Mutations in a minibinder against a Vibrionaceae GDP-mannose pyrophosphatase

The target is GDP-mannose pyrophosphatase from Vibrionaceae, or possibly one domain of it.

Target sequence: MLNIMELPMSTKTLYQWKCFSIEQEHHQLPDGRNIEFTTVKHPGAVIIVPINHSGDLVLVHQYRPAIKQWILEFPAGTLESKEDILNCAKRELAEEVNLKAESWQSLGELLPVPGFCDEVQYLFLAQGLSETAGELDDDEVIEVVTMSVNEFEQKVLKNEIQDGKTLATYLKIKMMGIV

Starting binder sequence: MTLREQLEELFGKDDPDMQKLIDLMVDLVEEYEAAENSEEDSRKFANKAQAISYALNLLQAYKYGRPH

Predicted complex (target, then binder):
Amino acid sequence: MLNIMELPMSTKTLYQWKCFSIEQEHHQLPDGRNIEFTTVKHPGAVIIVPINHSGDLVLVHQYRPAIKQWILEFPAGTLESKEDILNCAKRELAEEVNLKAESWQSLGELLPVPGFCDEVQYLFLAQGLSETAGELDDDEVIEVVTMSVNEFEQKVLKNEIQDGKTLATYLKIKMMGIV
Amino acid sequence: MTLREQLEELFGKDDPDMQKLIDLMVDLVEEYEAAENSEEDSRKFANKAQAISYALNLLQAYKYGRPH
Repeated sequence: MLNIMELPMSTKTLYQWKCFSIEQEHHQLPDGRNIEFTTVKHPGAVIIVPINHSGDLVLVHQYRPAIKQWILEFPAGTLESKEDILNCAKRELAEEVNLKAESWQSLGELLPVPGFCDEVQYLFLAQGLSETAGELDDDEVIEVVTMSVNEFEQKVLKNEIQDGKTLATYLKIKMMGIV
Repeated sequence: MTLREQLEELFGKDDPDMQKLIDLMVDLVEEYEAAENSEEDSRKFANKAQAISYALNLLQAYKYGRPH
């Protein structure tokens, strides 16, 4: 008689590179079935909505080689190993747009690829903005862009905001009445 | 072109971290093509191939672009 409780239970690391891995595991579904499933393990990311004193949004205009285009995005970045999530948001705001903020508010989370990747994108509102030292060269493939809420919404209507995480985060701040 | 040559054209051939992922994909496809596959085997193959493909793109973004 087969005893399922005595079968080897394993998580196999198929690949490991710094901050992410591919893990294969035996998993029991809520209906009791046992399956083998392979997941990309991701450290997570932050997305920041910077709003200045005029009520304008601060974005980046970023070149994406995969689509050979410049697109508009909210500032975002990947968590480093064991990095506190809010500290990551502060670091990324400084690194990407040369700003610091007096006020930070969690806007919740996004799951960009839940079908096979455990990435969580942590969303933040940043207000009380002032300049700080950044690490980005103004001549690189990333530019800081400031625009009004109305200008942003007009771009959404014209399909000029195509970045998924940017659209999803904007939906949240709109539904919350922040804009 | 072989699968390896196609992946090397897309992701480069001189990066050992990339080569390990390419090896993983090549091995997976060769194993799948060499066997009779049940419906469950095909689902496992699709899941694994999707994960490895995503990891190839993620590694490329980390090394040569901006992941976010």

None of these binders has been made or assayed, so every structure and binding effect described is a prediction.

The first mutant changes the starting binder's tyrosine 54 to tryptophan and alanine 55 to valine, both in helix 3. Tyr54 rests against target Val40, Val113, Phe116 and Cys117, and Ala55 against target Ile22. Predicted binding is weaker, and no reliable bound structure emerges. Both replacements are bulkier and may crowd a closely fitted surface.

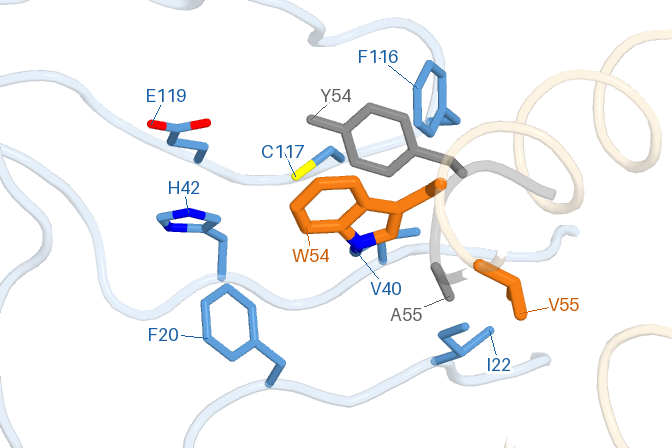
Tyrosine 54 to tryptophan and alanine 55 to valine near target Ile22, Val40 and Phe116, with old side chains gray, new ones orange and target residues blue. The close-ups each come from a single predicted structure, whose polar contacts are dashed; a bond that most other predictions lack is treated as absent in the text.

In helix 2, the second mutant takes aspartate 17 to glutamate and leucine 21 to methionine. Asp17 hydrogen-bonds to target Trp17 and, through a backbone interaction, to Tyr15, which Leu21 also contacts. This is a poorer predicted binder, with an uncertain placement. Glutamate keeps the charge, but its extra carbon may put the carboxylate out of register.

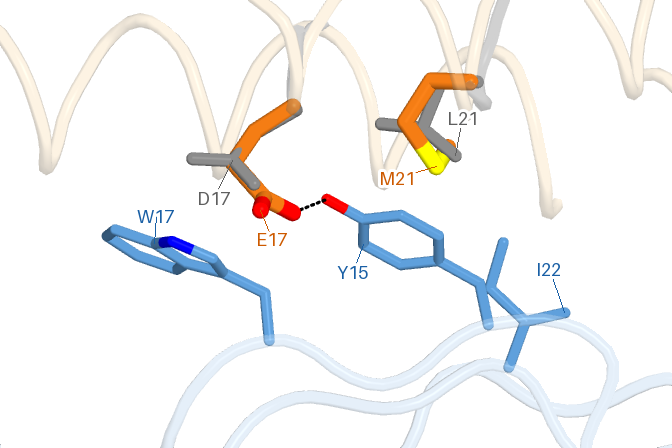
Aspartate 17 to glutamate and leucine 21 to methionine beside target Tyr15 and Trp17.

The third mutant combines alanine 55 to phenylalanine, tyrosine 62 to tryptophan, arginine 66 to lysine and histidine 68 to tyrosine. Ala55 meets target Ile22, while Tyr62 lies against target Trp17, Cys19 and Phe20 and hydrogen-bonds to Thr78. In the binder's tail, Arg66 forms a salt bridge with target Glu96, and His68 sits among target Ala45, Ala76, Gly77 and Thr78, bonding to Arg64 and Glu119. The combination is predicted to diminish binding and yields no dependable structure. Added bulk on helix 3 is a plausible cause, though no single mutation can be blamed.

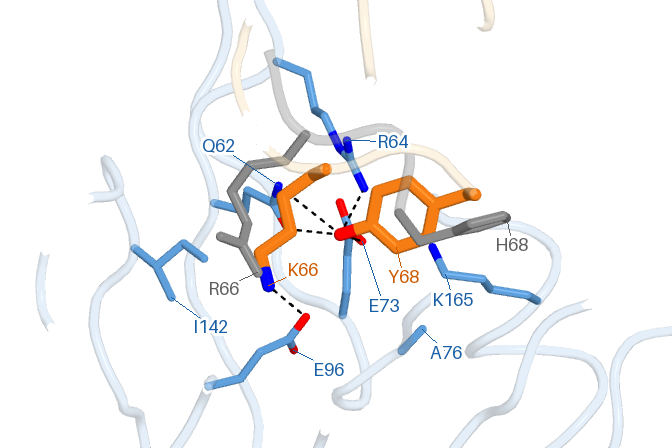
Histidine 68 to tyrosine and arginine 66 to lysine near target Arg64, Ala76 and Glu96.

Next come asparagine 47 to valine and isoleucine 52 to phenylalanine. Asn47 contacts target Phe37 and hydrogen-bonds to the backbone of Thr38, whereas Ile52 only grazes target Ile22. The mutant is expected to be a weaker binder, and its position is unresolved. Valine's side chain cannot hydrogen-bond, which may leave the target's strand backbone without a partner.

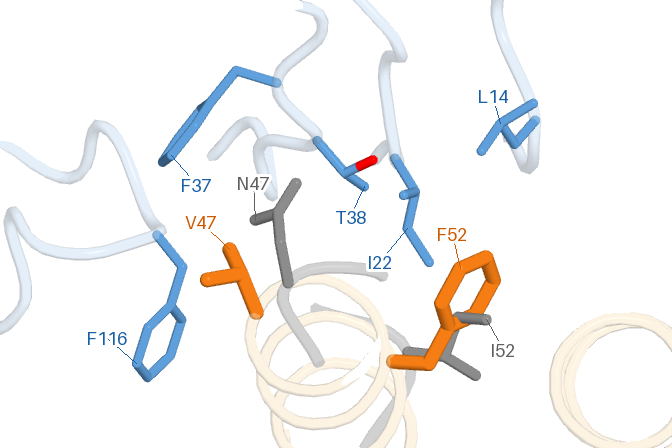
Asparagine 47 to valine and isoleucine 52 to phenylalanine near target Ile22, Phe37 and Thr38.

The fifth mutant changes leucine 24 to methionine, lysine 48 to glutamate, proline 67 to alanine and histidine 68 to tyrosine. Leu24 and Lys48 both contact target Leu14, and Lys48 also meets target Thr38 and hydrogen-bonds to Gln24. Pro67 brushes target Arg64 and Thr78, while His68 occupies the pocket by target Ala76 and Glu119. Predicted binding is much stronger, and this design becomes the current lead. Met24 adds contact with target Tyr15, and Glu48 retains the bond to Gln24. Tyr68 keeps the bonds to target Arg64 and Glu119, adds a backbone hydrogen bond with Gln62 and a hydrogen bond to Gln121, and contacts Lys165. Elsewhere, binder Arg43 gains a bond to the backbone of target Glu36. Tyrosine's longer reach may explain much of the gain, but it is not isolated here, and the third mutant shows that it is no guarantee.

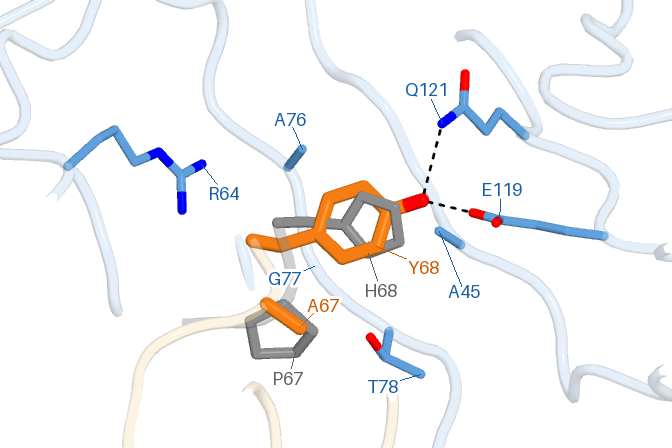
Histidine 68 to tyrosine and proline 67 to alanine among target Arg64, Ala76, Glu119 and Gln121.

On that background, leucine 10 to threonine accompanies lysine 44 to glutamine. Leu10, in helix 1, makes no lasting target contact, and Lys44 forms a salt bridge with target Glu36. The pair is predicted to boost binding greatly, giving a new current lead with all the preceding mutant's changes retained. Thr10 stays clear of the target and Gln44 only skims Glu36, so the local contacts do not explain the gain. Helix 3 may settle differently, since Ala55 and Leu59 now engage target Phe20 and Tyr62 engages Cys19, although Leu59 leaves target Tyr15.

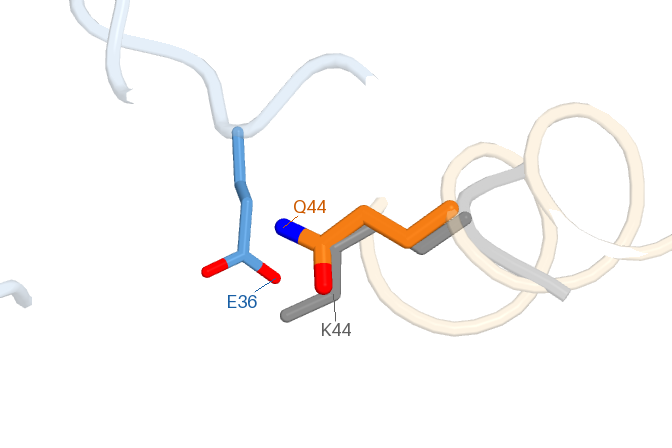
Lysine 44 to glutamine beside target Glu36.

The seventh mutant carries isoleucine 52 to valine, tyrosine 54 to phenylalanine, arginine 66 to methionine and tyrosine 68 to phenylalanine. Ile52 is peripheral, Tyr54 covers the patch around target Phe116, Arg66 now pairs with target Asp139, and Tyr68 bonds to target Glu119 and Gln121. It is a far poorer predicted binder, with no trustworthy binding mode. Removing the tail's charge and hydroxyl probably leaves it ill suited to its polar surroundings.

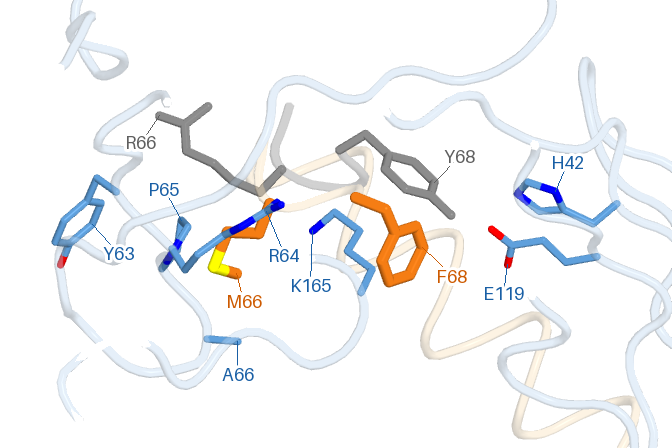
Tyrosine 68 to phenylalanine and arginine 66 to methionine, overlaid on the earlier design's pose near target Arg64, Glu119 and Lys165.

Glutamine 50 to methionine and leucine 58 to phenylalanine follow. Gln50 leans on target Phe116, and Leu58 fits against target Phe20 and His42. These mutations are predicted to weaken binding sharply, leaving the complex undefined. Both new side chains are hydrophobic, but a rigid ring may not fit where leucine does.

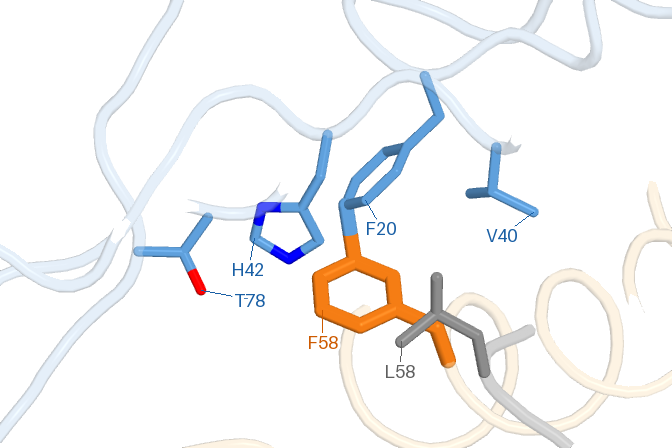
Leucine 58 to phenylalanine near target Phe20 and His42.

The ninth mutant pairs lysine 63 to arginine with tyrosine 68 to histidine. Lys63 lies along target Trp17, and Tyr68 anchors the tail at target Gln62, Arg64, Glu119 and Gln121. Predicted binding is much weaker. Arg63 has no persistent contact, His68 retains only target Ala76 and Gly77, and Ala55 and Leu59 lose target Phe20. The loss of the tail's hydrogen bonds and the loosening of helix 3 may both contribute.

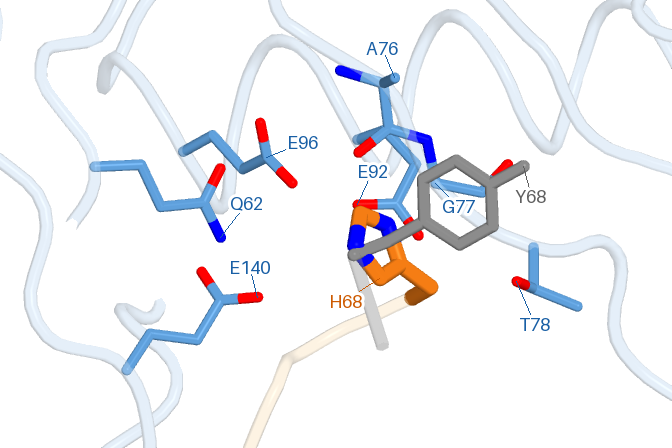
Tyrosine 68 to histidine near target Gln62, Ala76 and Gly77, with the old binder overlaid on the new pose.

Another mutant introduces glutamine 44 to phenylalanine, alanine 55 to methionine, leucine 58 to glutamate and tyrosine 68 to isoleucine. Gln44 skims target Glu36, Ala55 and Leu58 flank target Phe20, and Tyr68 fills the pocket by target Glu119. The result is expected to be a much weaker binder and cannot be placed reliably. Likely costs include a charge on a hydrophobic surface, crowding at position 55 and the loss of the tyrosine's polar contacts.

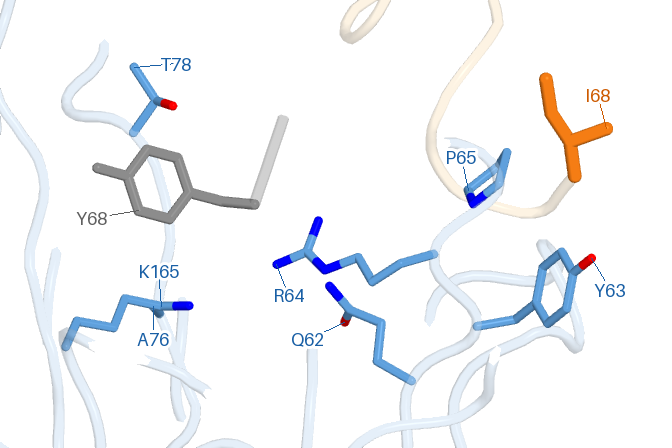
Tyrosine 68 to isoleucine, overlaid on the earlier design's pose near target Gln62, Arg64 and Ala76.

The eleventh mutant changes glutamine 50 to tyrosine and alanine 51 to tyrosine. Gln50 contacts target Phe116, while Ala51 lightly touches target Ile22, Thr38, Val40 and Phe116. The pair is predicted to diminish binding severely, and no clear complex forms. With target residues on several sides, position 51 probably lacks room for a ring.

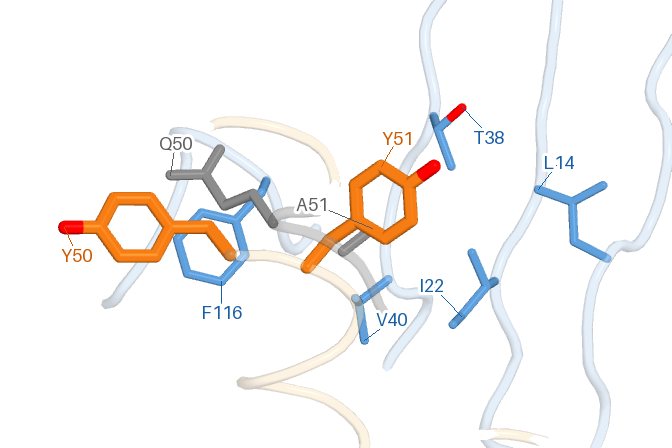
Alanine 51 to tyrosine and glutamine 50 to tyrosine near target Ile22, Val40 and Phe116.

The twelfth combines leucine 21 to tyrosine, asparagine 47 to glutamate, alanine 67 to valine and tyrosine 68 to glutamine. Leu21 contacts target Tyr15, Asn47 bonds to the target's Thr38 backbone, Ala67 grazes target Arg64, and Tyr68 reaches target Glu119 and Gln121. It is a much poorer predicted binder, of uncertain orientation. Glutamate lacks asparagine's hydrogen-bond donor, and glutamine lacks tyrosine's ring and reach, so polarity alone may not suffice.

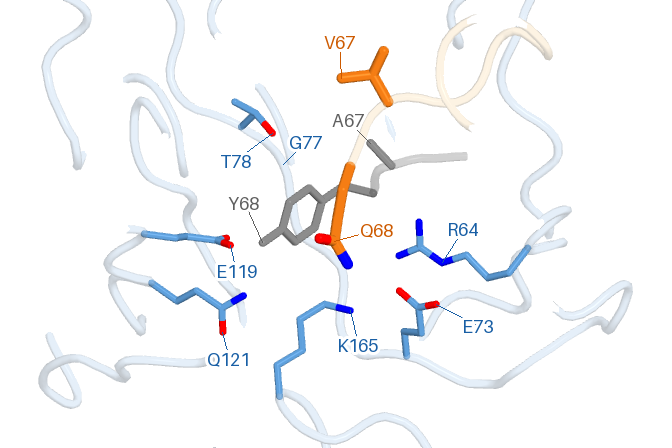
Tyrosine 68 to glutamine and alanine 67 to valine near target Arg64, Glu119 and Gln121.

The thirteenth mutant restores starting residues through methionine 24 to leucine, glutamate 48 to lysine, alanine 67 to proline and tyrosine 68 to histidine. In the current lead, Met24 spans target Leu14 and Tyr15, Glu48 bonds to target Gln24, Ala67 grazes target Arg64, and Tyr68 holds the tail in its pocket. Predicted binding is far weaker. Leu24 loses target Tyr15, and Lys48 keeps only target Thr38. His68 bonds to target Arg64, Thr78 and Glu119 but misses Gln62 and Gln121. The fifth mutant's changes thus appear to matter as a group even with Thr10 and Gln44 present.

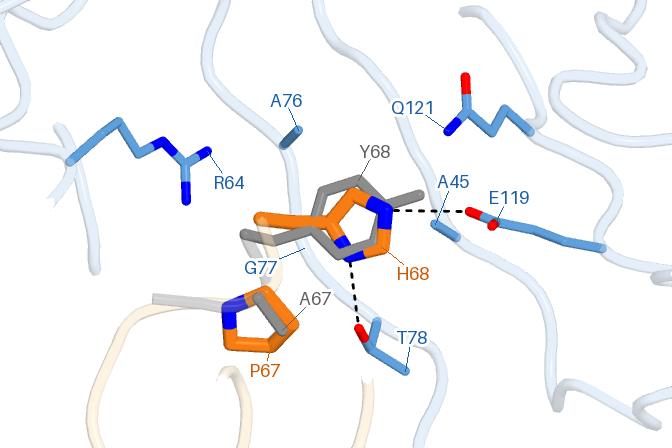
Tyrosine 68 to histidine and alanine 67 to proline among target Arg64, Thr78, Glu119 and Gln121.

Next, glutamate 48 to leucine joins isoleucine 52 to threonine, leucine 58 to histidine and tyrosine 68 to phenylalanine. Glu48 bonds to target Gln24, Ile52 brushes target Ile22, Leu58 meets target Phe20 and His42, and Tyr68 bonds to target Glu119 and Gln121. The set is predicted to weaken binding greatly and gives no credible structure. It removes hydrogen-bonding groups at 48 and 68 and adds polarity at 58, any of which could be costly.

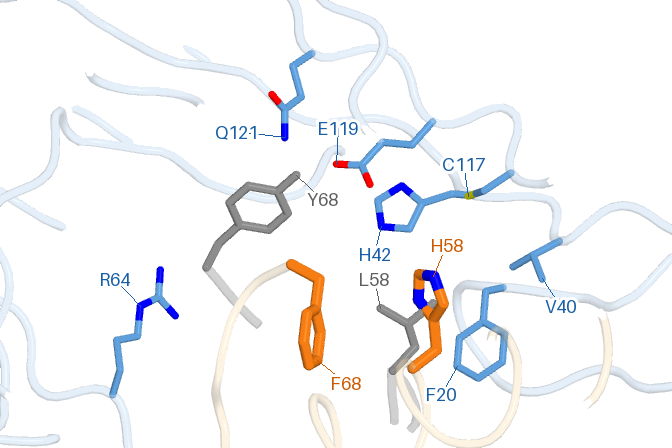
Tyrosine 68 to phenylalanine and leucine 58 to histidine, overlaid on the earlier design's pose near target Phe20, His42 and Glu119.

The fifteenth mutant carries methionine 24 to leucine, alanine 35 to glycine, glutamine 44 to arginine and alanine 67 to proline. Met24 contacts target Leu14 and Tyr15, loop residue Ala35 has no steady partner, and Gln44 and Ala67 graze target Glu36 and Arg64, respectively. It is expected to be a weaker binder. Leu24 keeps both contacts and Arg44 forms a salt bridge with target Glu36, yet Ala55 loses target Phe20. As with lysine at 44, that bridge accompanies a looser fit at Phe20, though the link may not be causal.

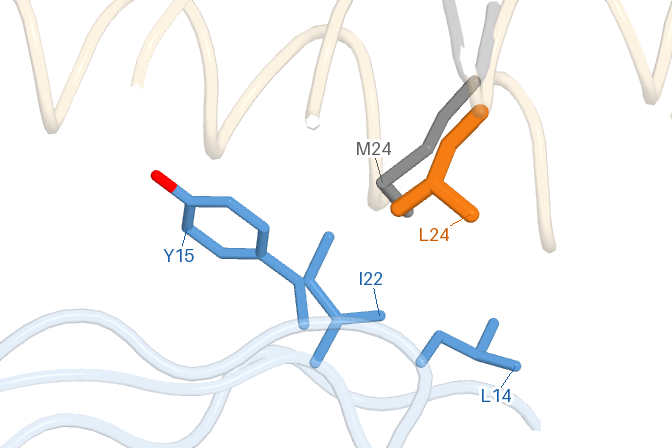
Methionine 24 to leucine beside target Leu14 and Tyr15.

Asparagine 47 to leucine and leucine 59 to phenylalanine make up the sixteenth. Asn47 bonds to the target's Thr38 backbone, and Leu59 nestles against target Trp17 and Phe20. Predicted binding is much weaker, with no settled arrangement. Leucine cannot supply that bond, and phenylalanine may crowd the target's aromatic rings.

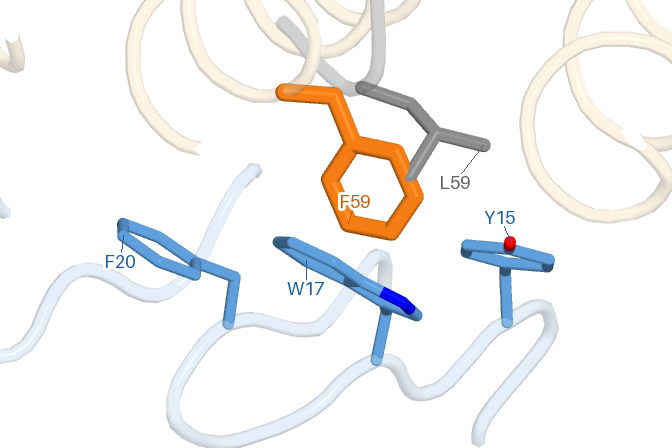
Leucine 59 to phenylalanine near target Trp17 and Phe20.

The seventeenth mutant combines methionine 24 to leucine, asparagine 57 to serine, alanine 61 to glutamine and alanine 67 to proline. Met24 contacts target Leu14 and Tyr15, Ala67 grazes target Arg64, and neither Asn57 nor Ala61 engages the target steadily. This is a far poorer predicted binder. Ser57 and Gln61 remain outside the interface, but Leu24 loses target Tyr15, Ala55 loses Phe20, and Arg66 loses its salt bridge to Asp139. Proline may constrain the tail unfavorably, although it is never restored without Leu24.

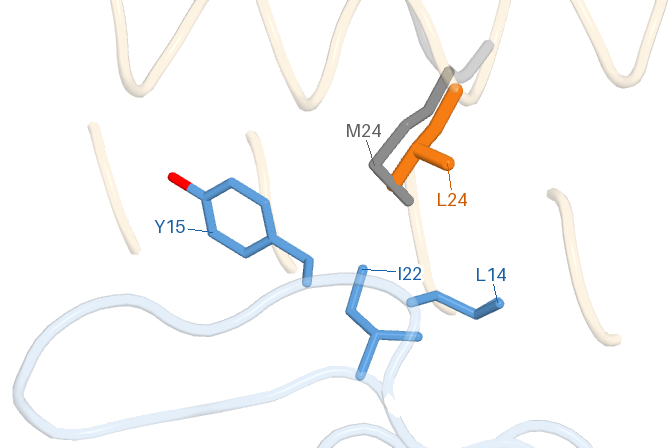
Methionine 24 to leucine near target Leu14, Tyr15 and Ile22.

The best design overall is the sixth mutant, which differs from the start at Thr10, Met24, Gln44, Glu48, Ala67 and Tyr68. Its predicted binding is far stronger, and its interface is modelled with confidence.

Final binder sequence: MTLREQLEETFGKDDPDMQKLIDMMVDLVEEYEAAENSEEDSRQFANEAQAISYALNLLQAYKYGRAY

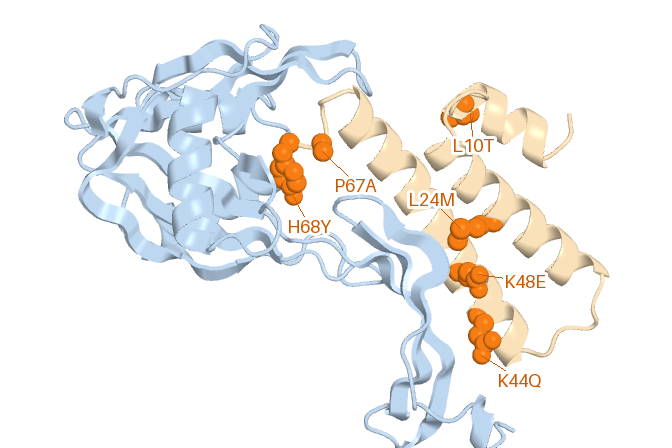
The final complex, with the target pale blue, the binder pale orange and side chains that differ from the start as orange spheres.

Since every mutant carries several mutations, preferences at single positions remain inferences. On helix 3, the predictions favor a close hydrophobic fit: alanine at 51 and 55, leucine at 58 and 59 around target Phe20, Tyr54 against target Val40 and Phe116, and Tyr62 against target Trp17 and Thr78. Gln50 and Lys63 border this surface, while Asn47 and Glu48 supply hydrogen bonds to the target's Thr38 backbone and Gln24. On helix 2, they favor the short carboxylate of Asp17 at target Tyr15 and Trp17, with hydrophobic Leu21 and Met24 covering Tyr15. In the tail, they favor Arg66 near the target's acidic residues, alanine at 67, and a tyrosine at 68 that reaches target Glu119 and Gln121. They disfavor added bulk on the contact face of helix 3, polar residues at 58, the loss of hydrogen-bonding groups at 47, 48 or 68 and, more tentatively, a positive charge at 44.